The target is a carboxypeptidase-like regulatory domain-containing protein from Aquirufa nivalisilvae.

Target sequence: MFALIFLFLFQSQATPPIHGQILDMNRNPLVGVTIRVNQQKLYSDAEGHFTLKSKLNKGNFTFSAIGYKSKTQYLEASERELTILLLEQKPEIRQQP

Starting minibinder: MTEEQRREYERELEAAIERFDRLRELFEAALRSGEATEALLEEIERAIRERQRVYAYFRRRYRALAAA

Structure prediction before any mutation:
């Protein structure tokens, strides 16, 4: 008994991961958003969640998906889950700068 | 949900995501090169609808697996 509890207590705890949920402006989860950071790529899951399982505890994250404006945001590791909001973007050819 | 079901789900979802991500890159390149035509806009809108349909399917499948 004590050996199992003792081993559990000595397990090292890293800093909290960088994790969060990606939502649209109506707060619907966005699945399959591509997340790029520091040469790594991952995707949001079916409920819009992502977790960076890496020693990285901060960096610039780029969020991309068809029909949404790409967003680059500086993120740091936190015990609280981050919320990322993406804006819908329709392609417009006829607009002039 | 079994580990095999999880792996199959994740593999299929990842393949769909990679397909749409590659398509996004192609659309962006076409828009940058000045190939922005009505036909390209229609292609992009079709891809937006297809993405929504495909990911709605994966969301329903995920919820069904998680509820079982």
């Amino acid at each position: 008994m004590f050996a199992l509890i003792f081993l559990f207590l000595f397990q090292s705890q890293a800093t909290p991961p960088i994790h969060g949920q990606i939502l649209d402006m109506n707060r619907n989860p966005l699945v399959g958003v591509t997340i790029r950071v520091n040469q790594q790529k991952l995707y949001s899951d079916a409920e819009g969640h992502f977790t960076l399982k890496s020693k990285l505890n901060k960096g610039n994250f780029t969020f991309s998906a068809i029909g949404y404006k790409s967003k680059t945001q500086y993120l740091e590791a936190s015990e609280r889950e981050l919320t990322i909001l993406l804006l819908e973007q329709k392609p417009e050819i006829r607009q002039q700068p | 949900m079994t580990e095999e079901q999880r792996r199959e789900y994740e593999r299929e979802l990842e393949a769909a995501i990679e397909r749409f991500d590659r398509l996004r890159e192609l659309f962006e390149a076409a828009l940058r090169s000045g190939e922005a035509t009505e036909a390209l806009l229609e292609e992009i809108e079709r891809a937006i609808r297809e993405r929504q349909r495909v990911y709605a399917y994966f969301r329903r499948r995920y919820r069904a697996l998680a509820a079982a």

All structures and outcomes here are computed predictions, and none has been checked by experiment.

The first mutant pairs Q52R with Y55F, both in the binder's second helix, and ranks better than the start. Position 52 has no stable contact with either side chain, while F55 lies against target V31 and G32 just as the tyrosine did. Elsewhere, binder R51 adds a hydrogen bond to the target's G32 backbone, and binder E18 meets target Y43. These additions may help, but this comparison cannot divide the credit between the swaps. Both carry forward in the current lead.

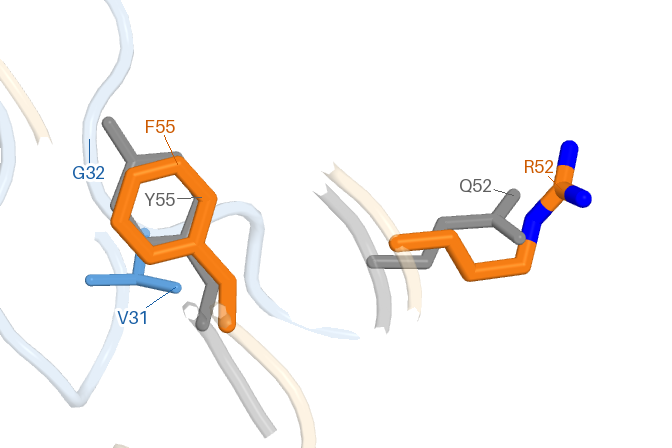
Y55F and Q52R, shown with target V31 and G32; old side chains are gray, new ones orange and target residues blue. The close-ups each come from a single predicted structure, whose polar contacts are dashed; a bond that most other predictions lack is treated as absent in the text.

R32Y, in the first helix, is predicted to be neutral. Neither side chain keeps hold of the target. Binder E14 and E18 make new contacts with target Y43, without apparent benefit, and the swap is left behind.

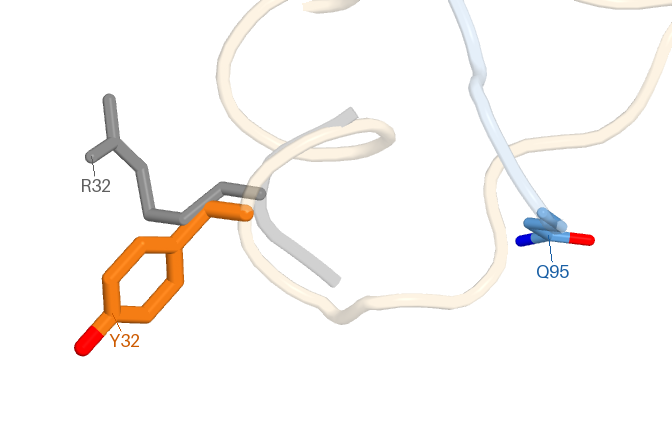
R32Y, shown with target Q95.

With R51V, the mutant ranks far worse and can no longer be placed on the target with confidence. The arginine reaches from the second helix to hydrogen bond with the backbone of target V31 and G32. Valine is short and has no side-chain donor, so the likely explanation is the loss of an anchor. R51 stays.

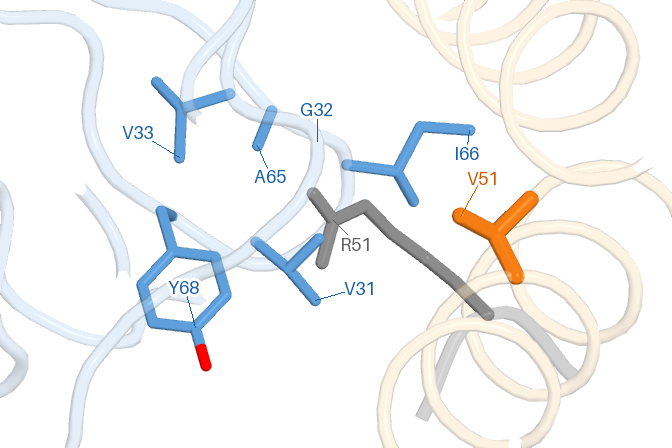
R51V laid onto the earlier design's pose, with target V31, G32, V33, A65, I66 and Y68.

E45K scores level with the current lead and is not kept. The glutamate, on the second helix, has no lasting contact, whereas the lysine rests against target P91. Neither that contact nor the charge reversal seems to count for much.

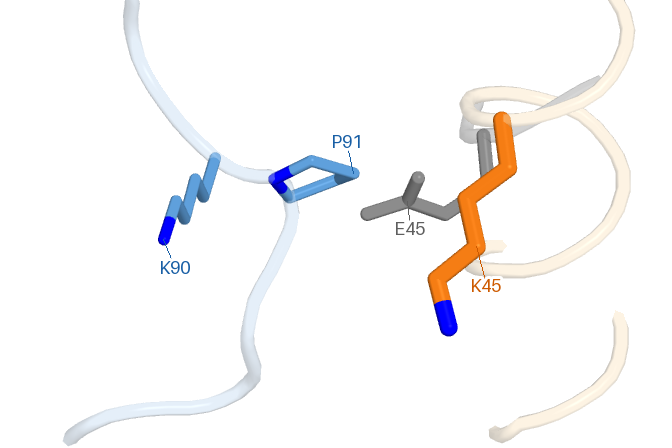
E45K, shown with target K90 and P91.

Combining D21N and I48W is predicted to be highly damaging. In the first helix, D21 hydrogen bonds to target T34 and forms salt bridges with target R36 and K41; neutral asparagine keeps only the hydrogen bond. In the second helix, I48 sits against target I66, G67 and P91. Tryptophan gives up P91, reaches E88 and hydrogen bonds to Y68, while binder Y62 loses target A46 and E47. Lost charge pairing or a bulky ring shifting the helix could each be responsible, and both swaps are dropped.

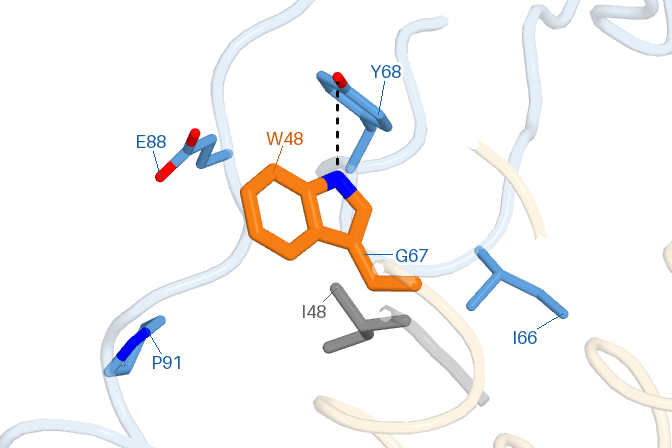
I48W, shown with target I66, G67, Y68, E88 and P91.

The R24V and Y62K mutant scores far below the current lead. R24, on the first helix, lies along target S64, A65 and I66, close to the like-charged target R36. Valine removes that possible repulsion but no longer reaches S64. Near the end of the second helix, lysine trades the tyrosine's packing against target A46 and E47 for a salt bridge to E47. The charges look more favorable, so the lost surface contact at either site may be what matters.

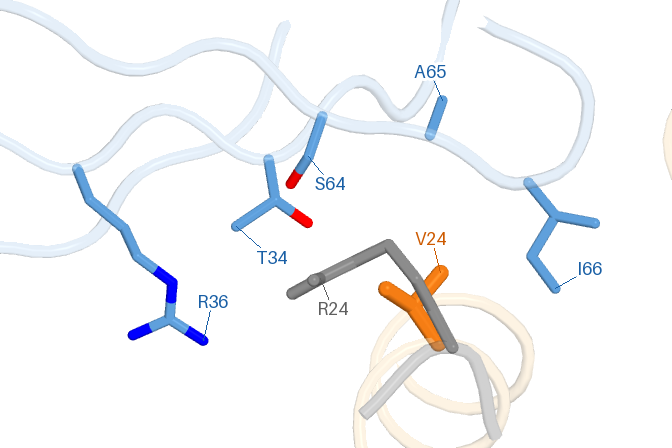
R24V, shown with target T34, R36, S64, A65 and I66.

F27Y, in the first helix, is predicted to be tolerated. Either ring leans on target I66, and the added hydroxyl finds no partner. Binder L23 and A47 slip away from I66 at no evident cost, and the current lead keeps its phenylalanine.

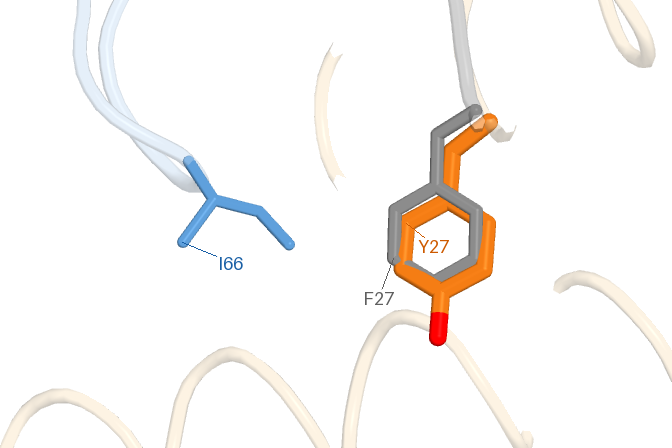
F27Y, shown with target I66.

R32A together with I48R ranks worse. Binder position 32 again makes no steady contact. R48 gains a salt bridge to target E88 and touches Y68, but lets go of I66 and P91. On the other helix, binder D21 and E25 both lose their salt bridges to target R36. I48R is the likelier cause, though it is not tested alone. Both replacements at 48 reach toward E88 and abandon P91, which suggests that compact isoleucine suits this spot.

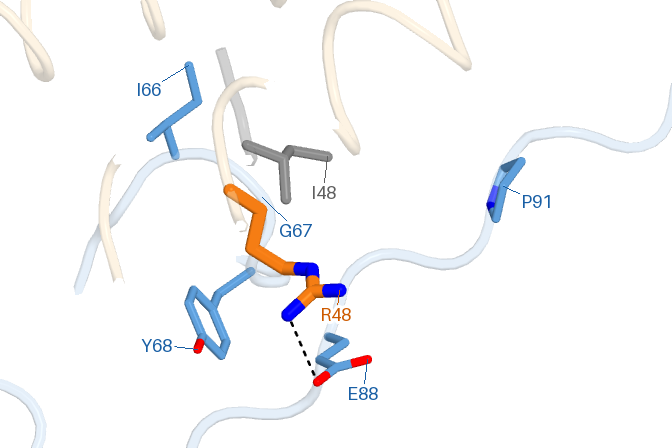
I48R, shown with target I66, G67, Y68, E88 and P91.

Next comes E28T with R59Y, a pair predicted to be strongly deleterious. E28, in the first helix, only grazes target S70, and threonine has no regular partner. R59, in the second, rests against target V31, whereas tyrosine merely brushes target A46. Binder E18 also loses target Y43. These modest changes do not readily explain so large a drop.

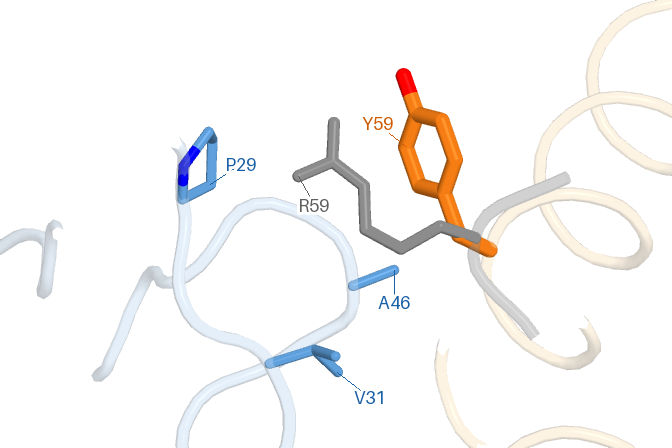
R59Y, shown with target P29, V31 and A46.

The mutant carrying R24D and V54A ranks far worse. Aspartate might be expected to suit the nearby target R36, but it forms no salt bridge and retains only I66 from the arginine's contacts. Binder D21 also loses its pairing with R36, and binder L23 leaves I66. Position 54 has no steady target contact in either form, although alanine could alter the packing within the binder.

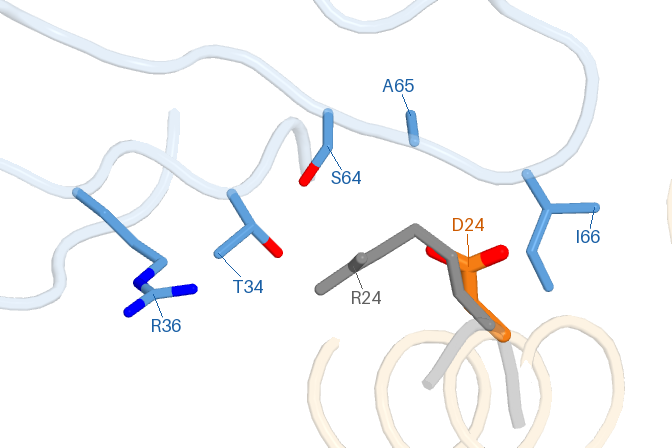
R24D, shown with target T34, R36, S64, A65 and I66.

Paired with A36M instead, R24D again scores below the current lead, though by less. D24 once more touches only target I66, and binder L23 again loses that residue. In the loop between the helices, methionine gives up the alanine's contact with target I93. Every mutant that shortens R24 ranks worse, which suggests that its reach to target S64 outweighs any repulsion, although each carries a second swap.

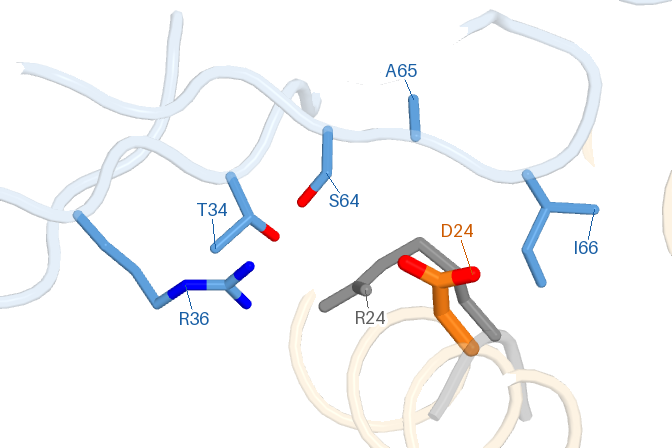
R24D in the A36M mutant, shown with target T34, R36, S64, A65 and I66.

A36V on its own ranks about the same and is not adopted. Valine only skims target I93, where alanine sits against it, so this loop contact appears to contribute little.

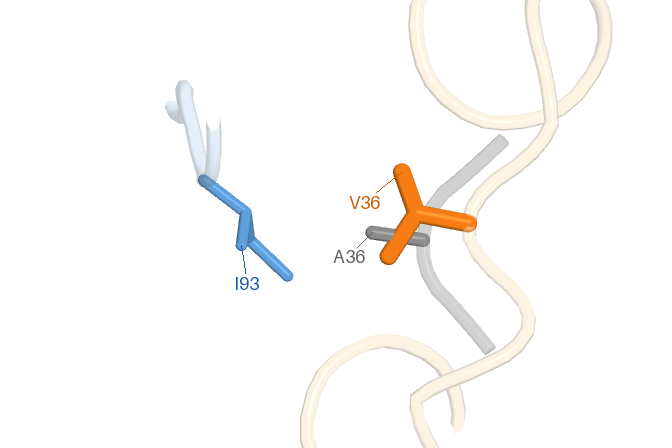
A36V, shown with target I93.

Reverting position 55 with F55Y is predicted to be neutral. Both rings cover target V31 and G32. Binder D21 gains a hydrogen bond to target Y43 and loses its salt bridge to R36, and the E18 and R51 contacts gained in the first mutant disappear. Since R52 is still present, the earlier gain may owe more to Q52R, though no direct contact explains how. The current lead keeps F55.

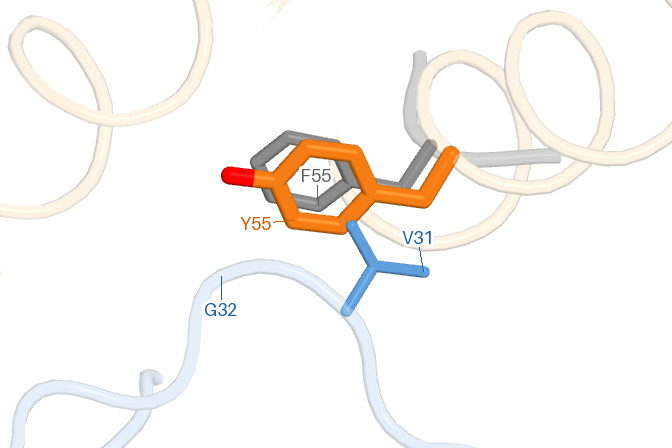
F55Y, shown with target V31 and G32.

For L23Q, in the first helix, the ranking is essentially unchanged. Glutamine touches target I66 as leucine does, so this position seems not to need a strictly hydrophobic side chain. L23 remains.

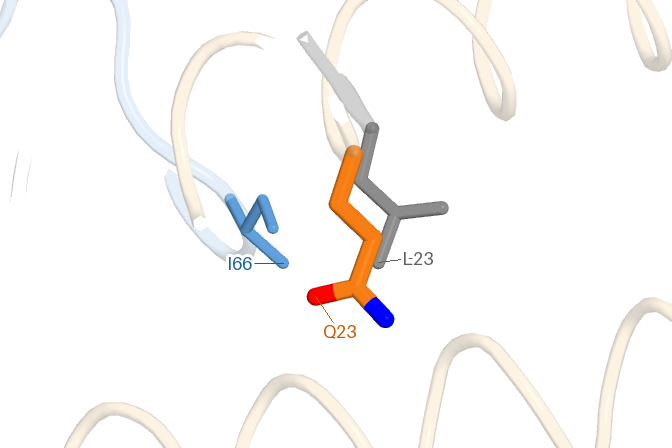
L23Q, shown with target I66.

E45D is predicted to be tolerated, with no gain to carry forward. Neither acid engages the target steadily, which fits the indifference to lysine at this position.

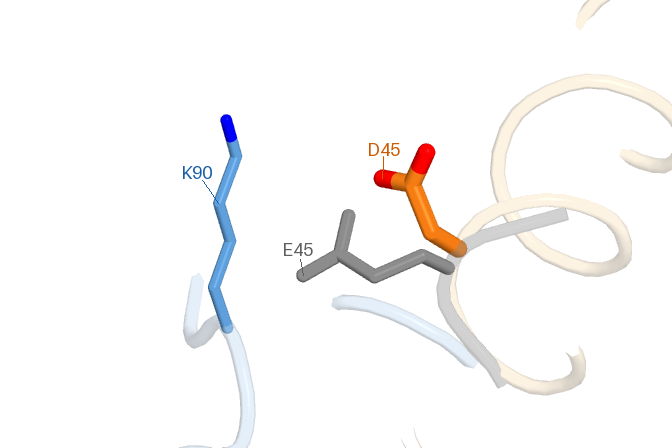
E45D, shown with target K90.

Y9F, early in the first helix, scores above the current lead and is kept. Tyrosine makes only glancing contact with target A46, while phenylalanine settles against it. Removing the hydroxyl probably lets the ring sit closer to this small nonpolar residue without having to bury a polar group.

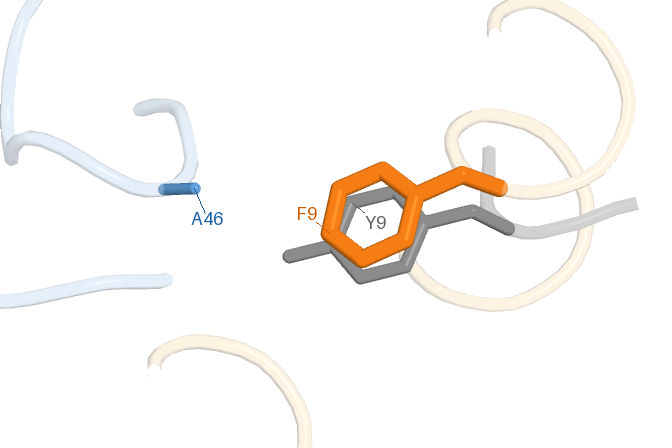
Y9F, shown with target A46.

I17Q is predicted to be beneficial and also joins the current lead. From the first helix, glutamine preserves the isoleucine's contacts with target G32 and Y43 and adds a hydrogen bond to the backbone of target S44. Binder F20 loses touch with target I66, but the new bond plausibly outweighs that. A site occupied by a hydrophobic residue can favor a polar one when a backbone partner is within reach.

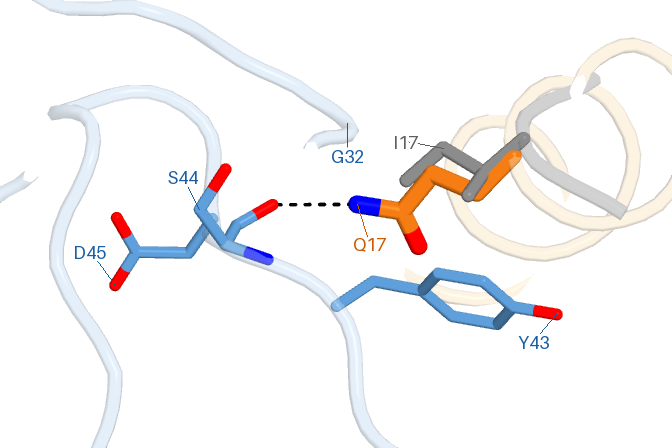
I17Q, shown with target G32, Y43, S44 and D45.

A47L with R59I, both in the second helix, ranks worse and is discarded. Leucine makes fuller contact with target I66 than alanine does, but binder L23 and F27 lose theirs, perhaps through crowding. In the current lead, R59 lies against target P29 and hydrogen bonds to the A46 backbone; isoleucine cannot make that bond and touches target V31 instead. Either swap could account for the decline.

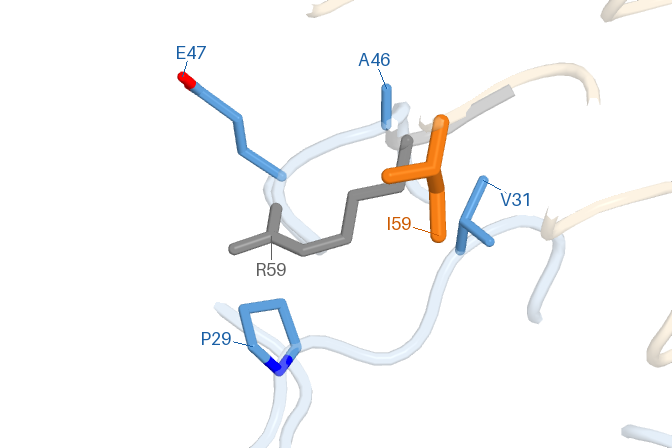
R59I, shown with target P29, V31, A46 and E47.

The best design overall carries Y9F, I17Q, Q52R and Y55F. It ranks far better than the start, and its interface is predicted with confidence.

Final sequence: MTEEQRREFERELEAAQERFDRLRELFEAALRSGEATEALLEEIERAIRERRRVFAYFRRRYRALAAA

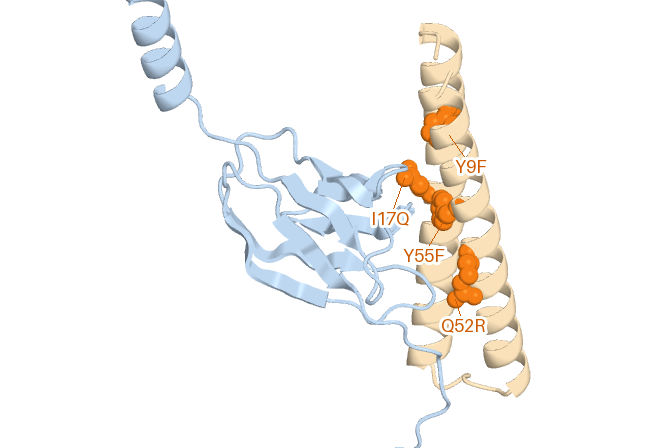
The final complex, with the target in pale blue, the binder in pale orange and the side chains that differ from the start as orange spheres.

For this target, the predictions favor side chains that hydrogen bond to its exposed backbone. The clearest cases are binder R51, reaching target V31 and G32, and binder Q17, reaching target S44. Binder R59 does the same with target A46, though it is never changed alone. Nonpolar contacts surround these bonds: phenylalanine at 9 against target A46, an aromatic ring at 55 over target V31 and G32, and another at 27 beside target I66.

With less certainty, because the evidence comes from paired swaps, the predictions favor compact isoleucine at 48 against target I66 and G67, a long arginine at 24 along target S64 to I66, an acid at 21 near target T34 and K41, and tyrosine at 62 against target A46 and E47. Binder positions 23, 32, 36 and 45 each accept at least one substitution with little effect. The changes to avoid are shortening R51 and, probably, shortening R24, adding bulk at 48, or giving up established packing for a new salt bridge.